# Substitutions in a minibinder against a Streptomyces recombinase family protein

The target was a recombinase family protein from the Streptomyces violaceusniger group.

Target sequence: MTDDAPAFVFIYDREFADDAESSESRISACREYARLMGWEVAGQWVEPQGSGNRLNWRGMAAAMAHQGNGRKAICLVSGWDRISIDPQEWVALRRLVHRAGGMCWSVDTASSVS

Starting binder sequence: NKRRAAIRFVFKQIDQVIDDIAEIYIQVAKDPSKKEKAKKQLRELFKELFRLEEKLQELIFSPQ

Predicted complex (target, then binder):
């Protein structure tokens, strides 16, 4: 048993008012990515439109803290902008996940240099 | 499993860079006179973060 890949993925999505894609479509992209990587999806959190307090993000991070000690948890988003478009908030939110023992990853990562 | 170990090592490096960036933003919020020095530090740290994430992508997607 030498498979040390991250044990599980928590999919996170955040709804915006003017999204061209549905939340379901973005989540499906994340599930397909996890399948291709051989990652088990262990949970799904969706921040509804208009939510400013990030209850789902915080709940996800708490779940990681309870589960991740033997294997790394990954917060998977369809794009980095699902976390935040503000760099300071983006880093602060990622820090919460890292402190819970997880890490963030984006399906659309290498082609999105800002 | 050397590939897996390399991936875990890069994960740890990313964790440290995220913490460093977050701390710089906190320090600037507490003391705005640090803003100009912080701009240079942040630019370098975001470059390093990008480099690490690109390296991680290469490790994950490389042929066996």
């Amino acid at each position: 048993m030498t498979d040390d890949a991250p044990a599980f993925v928590f999919i996170y999505d955040r709804e915006f008012a003017d999204d061209a894609e549905s939340s379901e479509s973005r989540i499906s992209a994340c599930r397909e990515y996890a399948r291709l990587m051989g990652w088990e999806v262990a949970g799904q959190w969706v921040e509804p439109q208009g939510s400013g307090n990030r209850l789902n993000w915080r709940g996800m991070a708490a779940a990681m803290a309870h589960q991740g000690n033997g294997r790394k948890a990954i917060c998977l988003v369809s794009g980095w902008d699902r976390i935040s478009i503000d760099p300071q908030e983006w880093v602060a939110l990622r820090r919460l996940v890292h402190r819970a023992g997880g890490m963030c990853w984006s399906v659309d990562t290498a082609s999105s240099v800002s | 499993n050397k590939r897996r170990a390399a991936i875990r090592f890069v994960f740890k490096q990313i964790d440290q860079v995220i913490d460093d960036i977050a701390e710089i933003y906190i320090q600037v919020a507490k003391d705005p006179s640090k803003k100009e020095k912080a701009k240079k530090q942040l630019r370098e740290l975001f470059k390093e973060l990008f480099r690490l994430e690109e390296k991680l992508q290469e490790l994950i997607f490389s042929p066996q």

All structures and binding outcomes described here were predicted by computation, and none was measured in an assay.

## Gln27Ala and Glu53Asp

Binder Gln27, in helix 1, had no steady target contact, whereas Glu53, in helix 2, formed a salt bridge with target Arg94 and lay against target Trp105. With Gln27Ala and Glu53Asp, the binder was predicted to bind far less tightly than the starting design. The mutant could not be placed reliably on the target. Aspartate may have been too short to reach Arg94, but the two substitutions were not separated here.

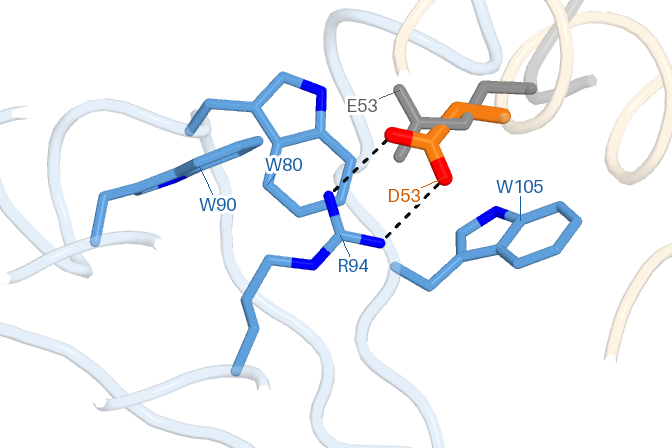
Glu53Asp, with the old side chain in gray, the new one in orange, and target Trp80, Trp90, Arg94 and Trp105 in blue. These views use one predicted model apiece and draw its polar contacts as dashes; the text counts only contacts that most of the models share.

## Glu53Asp and Ile60Lys

Glu53Asp, again shortening the partner of target Arg94, was paired with Ile60Lys at a helix 2 position without steady target contact. The binder bearing both was predicted to engage the target far less tightly than the starting design. Its binding mode was uncertain, and the substitution shared with the previous mutant became the likelier cause.

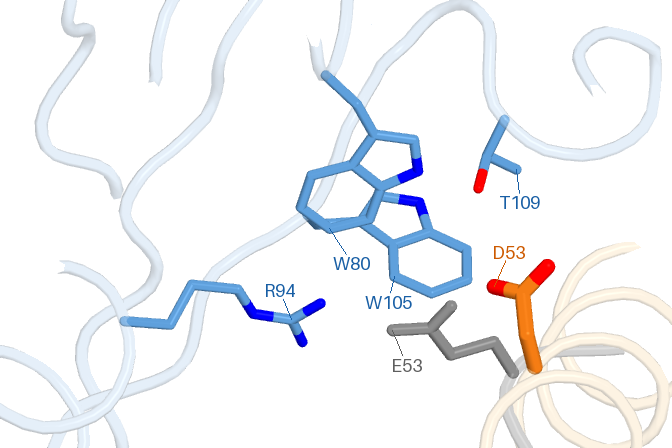
Glu53Asp, laid onto the earlier design's pose, with target Trp80, Arg94, Trp105 and Thr109.

## Ile18Leu

Binder Ile18, in helix 1, rested against target Arg94, Arg95 and His98. The Ile18Leu change severely hurt predicted binding, and no dependable complex emerged. Because the two residues match in size and are both hydrophobic, the site probably depended on the branching of isoleucine.

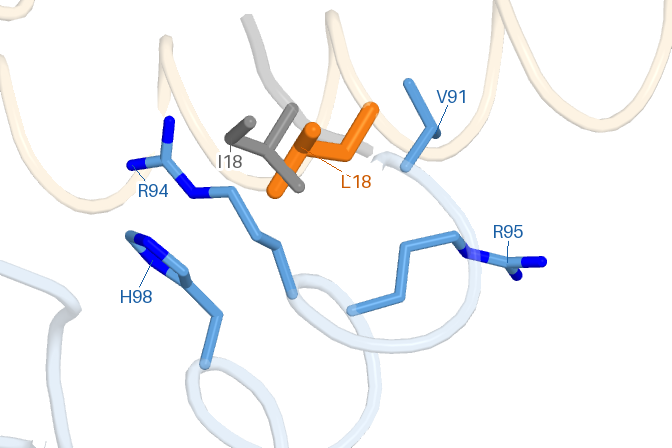
Ile18Leu with target Val91, Arg94, Arg95 and His98.

## Ile14Met

Binder Ile14, in helix 1, only grazed target Arg94 and His98. With Ile14Met introduced, the computed affinity fell sharply. Methionine brushed the same residues and target Met103, while binder Asp15 gained a salt bridge with target Lys72. These contacts did not explain the loss.

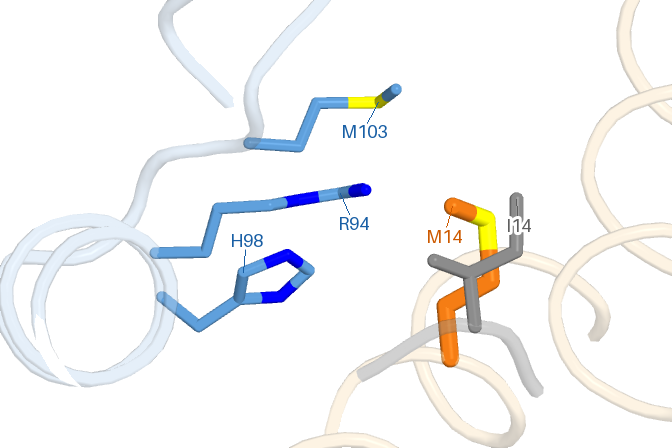
Ile14Met with target Arg94, His98 and Met103.

## Glu23Tyr

Binder Glu23, in helix 1, formed a salt bridge with target Arg95. With Glu23Tyr, the modelled binder appeared to bind far less tightly and had no well-defined position on the target. Loss of the charge pair probably contributed, and the bulky ring may have added a steric cost.

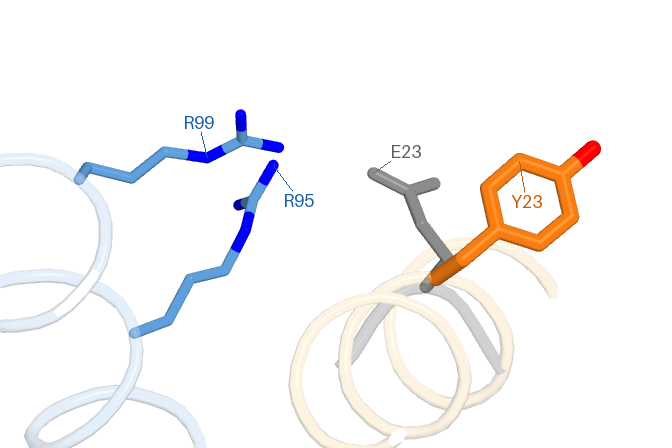
Glu23Tyr with target Arg95 and Arg99.

## Asp15Ser and Phe61Thr

Binder Asp15, in helix 1, made marginal contact with target His98, and Phe61, near the end of helix 2, lay against target Met37. The binder bearing Asp15Ser and Phe61Thr was predicted to engage the target more tightly than the starting design, and it became the best design so far.

Ser15 settled against His98, Thr61 had no steady partner, and binder Phe11 lost its contact with target Lys72. A small, neutral side chain may have fitted better beside the histidine, although neither substitution could be credited alone.

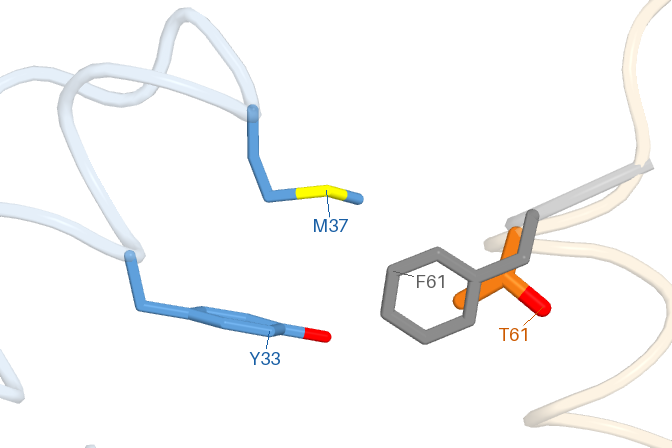
Phe61Thr with target Tyr33 and Met37.

## Asp19Tyr and Leu56Phe

Binder Asp19, in helix 1, formed salt bridges with target Arg95 and Arg99, while Leu56, in helix 2, touched target Met103 and Trp105. Together, Asp19Tyr and Leu56Phe greatly hurt predicted binding relative to the best design so far. No reliable arrangement of the complex was obtained. Either removal of the charge between the arginines or crowding by phenylalanine could have been responsible.

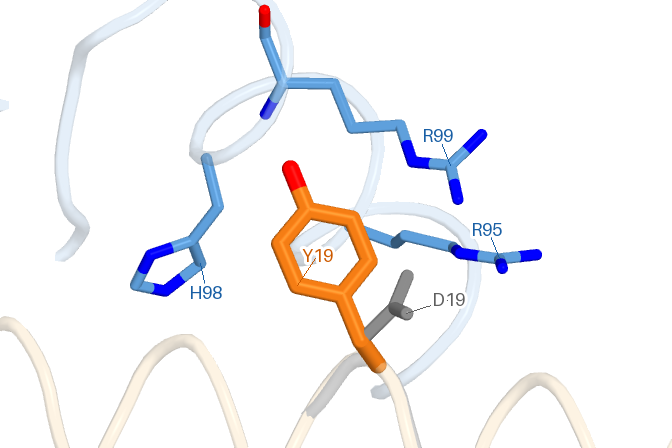
Asp19Tyr, laid onto the earlier design's pose, with target Arg95, His98 and Arg99.

## Glu23Asp and Phe46Asn

Binder Glu23 lay along target Arg95 and paired with its charge, and Phe46, in helix 2, covered target Trp90 and Val91. With Glu23Asp and Phe46Asn introduced, the predicted affinity fell steeply.

Asp23 kept the salt bridge, but Asn46 made no lasting contact. A new hydrogen bond from binder Ser15 to target His98 did not compensate, nor did contacts from binder Glu53 and Ile60 to target Trp105 and Trp39, respectively. Loss of aromatic packing on a hydrophobic patch was the likelier cause, though it was not tested alone.

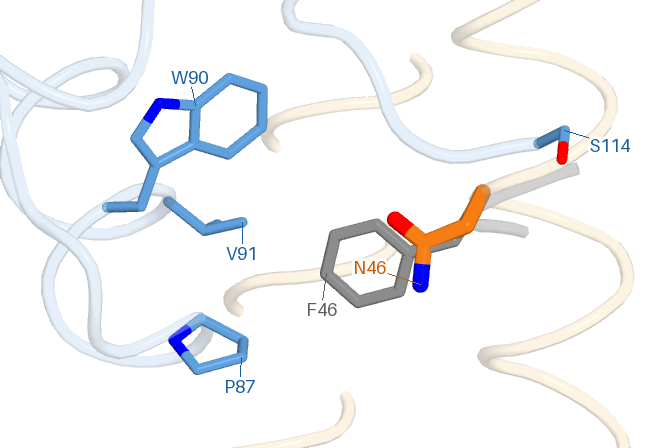
Phe46Asn with target Pro87, Trp90, Val91 and Ser114.

## Ile21Leu

Binder Ile21, in helix 1, touched target Val91. With Ile21Leu, the binder was predicted to bind more tightly, and the substitution joined Ser15 and Thr61 in the best design so far. Leu21 retained the contact, and binder Tyr25 now also reached Val91. Removing a branch next to the backbone may have favored the helix or let it sit better on the target.

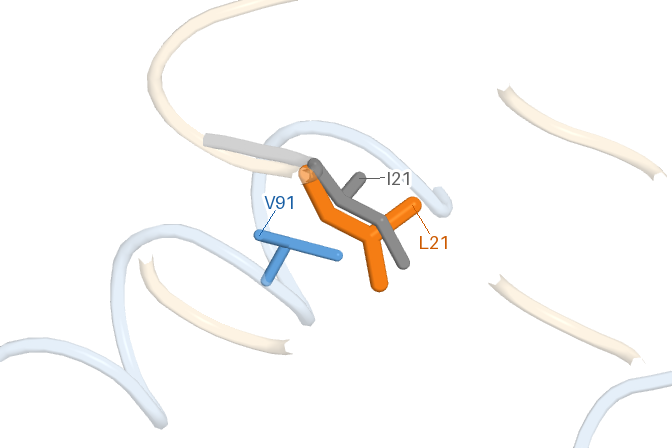
Ile21Leu with target Val91.

## Glu23Leu

Glu23Leu replaced an acidic partner of target Arg95 with a hydrophobic residue. The binder bearing it was predicted to engage the target less tightly than the best design so far. Leu23 had no persistent target contact. Together with the larger loss for tyrosine, this suggested that the negative charge was useful here.

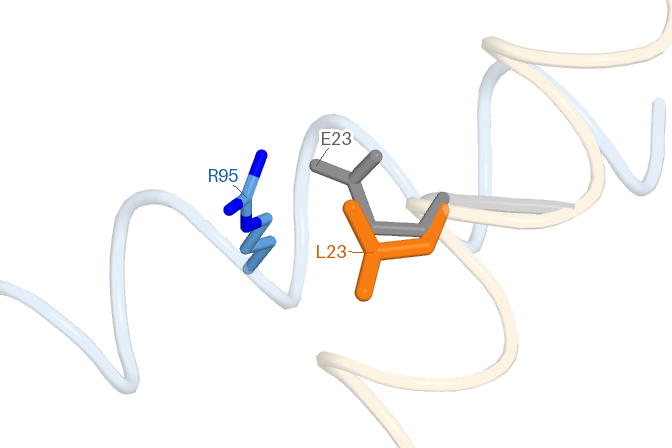
Glu23Leu with target Arg95.

## Ala22Ile

Binder Ala22, in helix 1, sat against target Arg95. The Ala22Ile change badly hurt computed binding, leaving the binder's placement uncertain. The binder and target helices probably approached too closely here to admit a larger, branched side chain.

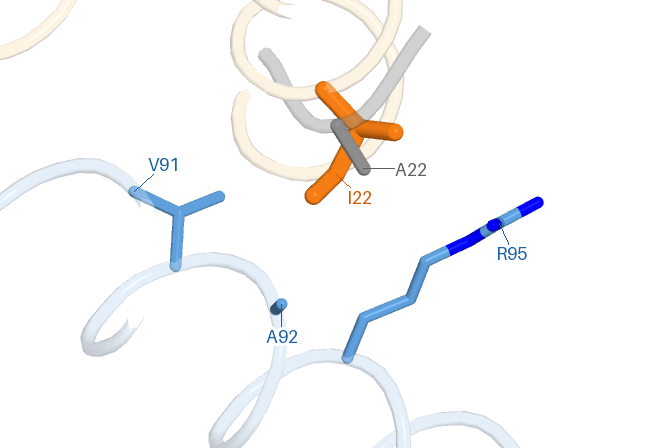
Ala22Ile with target Val91, Ala92 and Arg95.

## Leu21Gln

Binder Leu21 rested on target Val91. With Leu21Gln introduced, the predicted affinity held roughly steady, and leucine was retained.

Gln21 still touched Val91. Binder Phe11 and Phe46 gained contacts with target His98 and Pro87, respectively, while binder Ile18 lost target His98 and binder Ile60 lost target Met37. Glutamine is polar but, like leucine, unbranched next to the backbone, so shape seemed to matter more here than hydrophobicity.

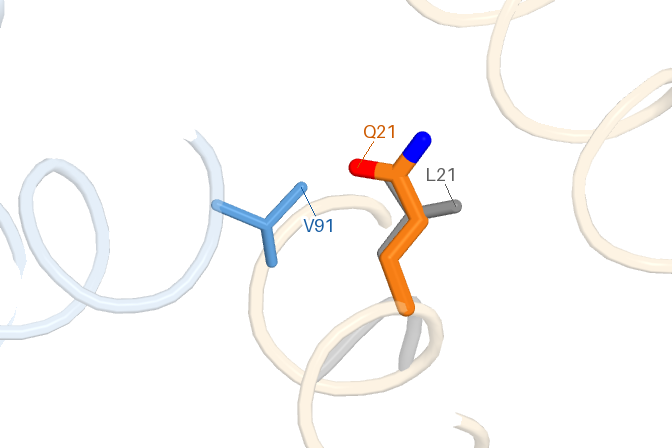
Leu21Gln with target Val91.

## Glu53Asp

In the best design so far, binder Glu53 touched target Trp80 and formed a salt bridge with target Arg94. With Glu53Asp alone, the binder was predicted to bind far less tightly, and its bound position was unresolved. Shortening this side chain by one methylene group was therefore sufficient for a large loss. Because the charge was unchanged, reach toward Arg94 was the probable requirement.

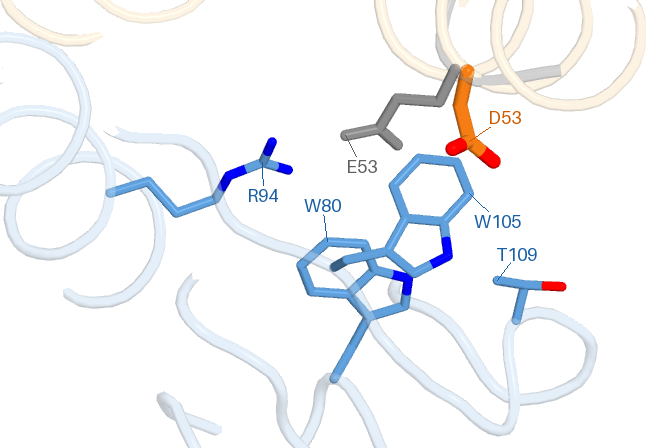
Glu53Asp, laid onto the earlier design's pose, with target Trp80, Arg94, Trp105 and Thr109.

## Tyr25Phe and Leu56Ile

Binder Tyr25, in helix 1, lay across target Pro87, Gln88 and Val91, and binder Leu56 touched target Trp105. The combination of Tyr25Phe and Leu56Ile strongly hurt predicted binding. The model was too uncertain to assign new contacts. Both substitutions were conservative, and this mutant alone could not distinguish loss of the hydroxyl from altered branching in helix 2.

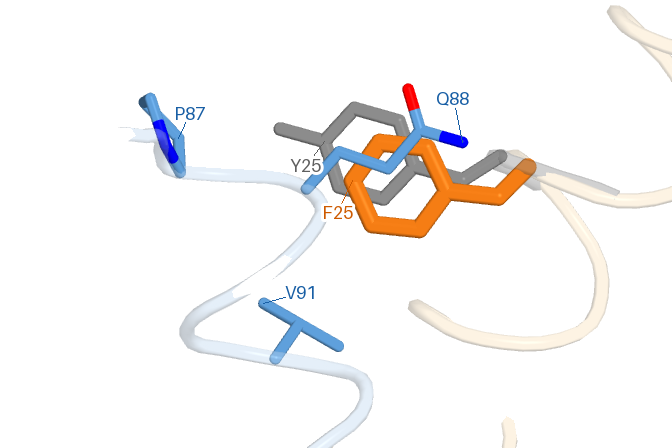
Tyr25Phe, laid onto the earlier design's pose, with target Pro87, Gln88 and Val91.

## Gln57Arg

Binder Gln57, in helix 2, contacted Trp105 on a target strand. With Gln57Arg introduced, the computed affinity rose, and this mutant became the best design so far.

Arg57 kept the Trp105 contact, reached target Thr109 and formed a hydrogen bond to the backbone of target Ser106. Binder Phe11 and Ile14 gained contact with target His98, while binder Ile60 lost target Met37. The longer side chain probably helped by lying along the tryptophan while extending a hydrogen bond donor to the strand.

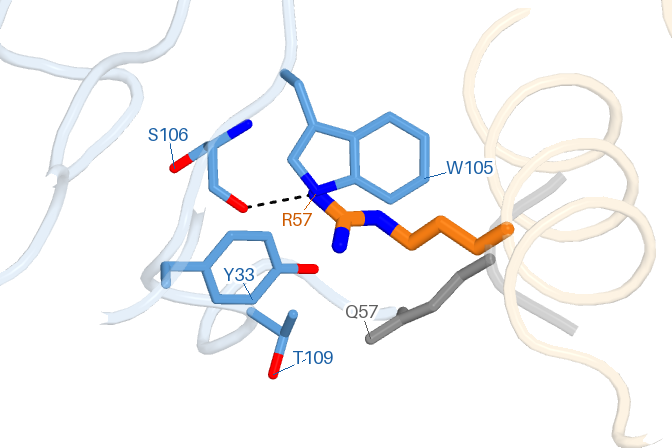
Gln57Arg with target Tyr33, Trp105, Ser106 and Thr109.

## Lys2Ala and Glu53Asp

Binder Lys2, at the start of helix 1, had no steady target partner, while Glu53 still touched target Trp80 and paired with target Arg94. The binder bearing Lys2Ala and Glu53Asp was predicted to engage the target far less tightly than the best design so far. As with every other Asp53 mutant, no trustworthy complex resulted, suggesting that Arg57 could not offset the shortened acid.

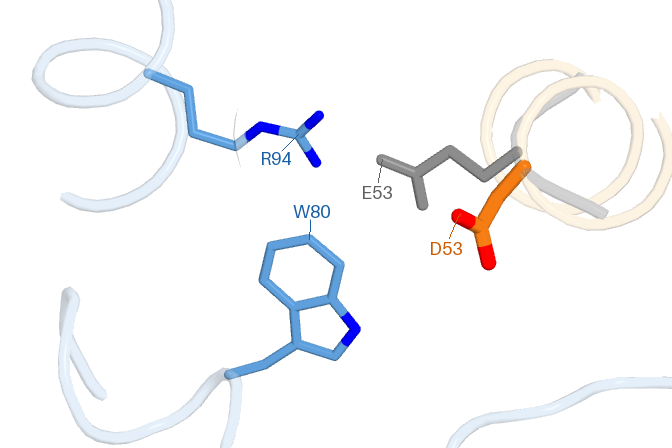
Glu53Asp, laid onto the earlier design's pose, with target Trp80 and Arg94.

## Tyr25Phe

Tyr25Phe alone removed the hydroxyl from the binder ring that covered target Pro87, Gln88 and Val91. The change was about neutral for predicted binding, and tyrosine was retained. Phe25 made the same contacts, so the ring appeared sufficient. This pointed to Leu56Ile as the source of the loss in the earlier double mutant, although that design lacked Arg57.

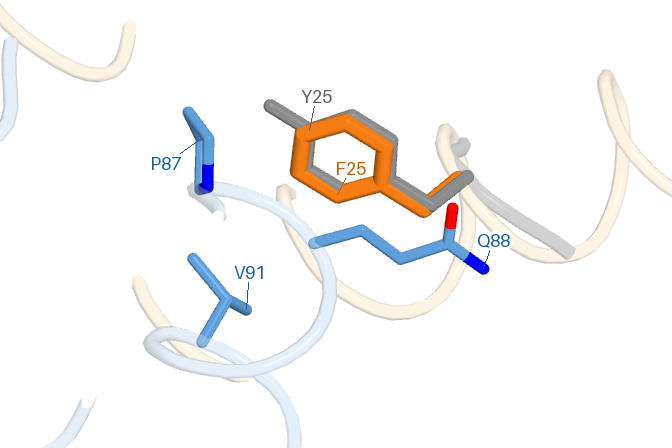
Tyr25Phe with target Pro87, Gln88 and Val91.

## Ile60Val

Binder Ile60, late in helix 2, now leaned on target Trp105. With Ile60Val, the modelled binder appeared to bind about as tightly as the best design so far, and isoleucine was retained. Valine preserved the contact, suggesting that the extra carbon of isoleucine contributed little.

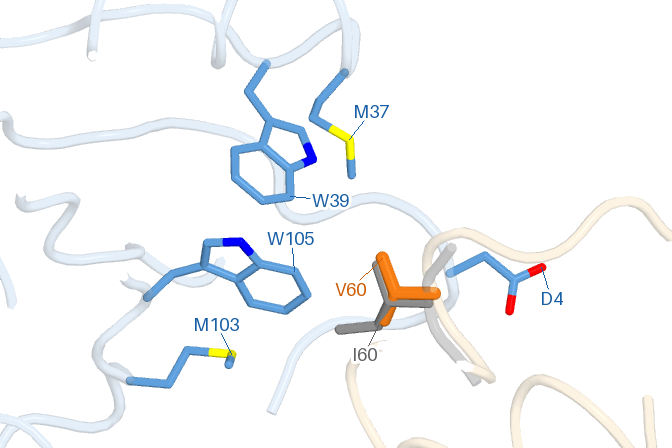
Ile60Val with target Asp4, Met37, Trp39, Met103 and Trp105.

## Final design and target preferences

The best design overall carried Asp15Ser, Ile21Leu, Gln57Arg and Phe61Thr. It was predicted to bind far better than the starting design, and its interface was modelled with confidence.

Final binder sequence: NKRRAAIRFVFKQISQVIDDLAEIYIQVAKDPSKKEKAKKQLRELFKELFRLEEKLRELITSPQ

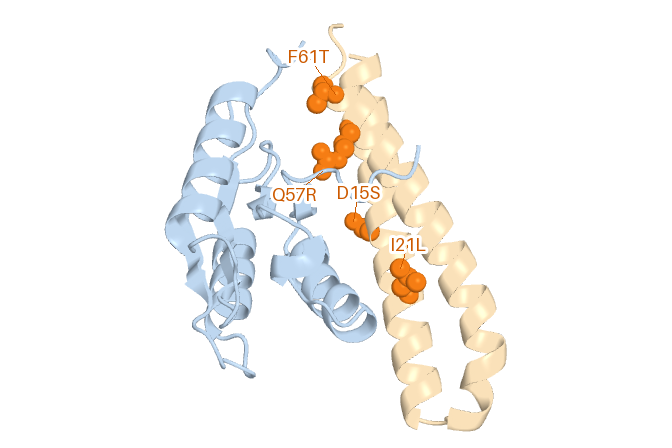
The whole final complex, with the target in pale blue, the binder in pale orange and the side chains that differ from the start as orange spheres.

The predictions favored acidic binder residues facing the arginines of a target helix. Glu53 paired with target Arg94 and needed its full length, Glu23 paired with target Arg95, and Asp19 bridged target Arg95 and Arg99. Against the same helix, the binder was best served by isoleucine at position 18 and a small alanine at 22. Aromatic rings at binder positions 25 and 46 covered the patch around target Pro87, Trp90 and Val91, where leucine or glutamine at 21 was preferred to isoleucine.

At the target's Trp105 strand, the predictions favored arginine at binder position 57 and probably leucine at 56, while position 60 accepted isoleucine or valine. Binder Ser15 and Thr61 were favored as a pair. In the final complex, the serine formed a hydrogen bond with target His98 and the threonine touched target Met37.

The predictions argued against shortening binder Glu53, replacing Glu23 with leucine or tyrosine, enlarging Ala22 to isoleucine, and the seemingly mild Ile18Leu and Ile14Met. Losing the acid at 19, losing the ring at 46 and replacing Leu56 also appeared unfavorable, although that evidence came only from double mutants.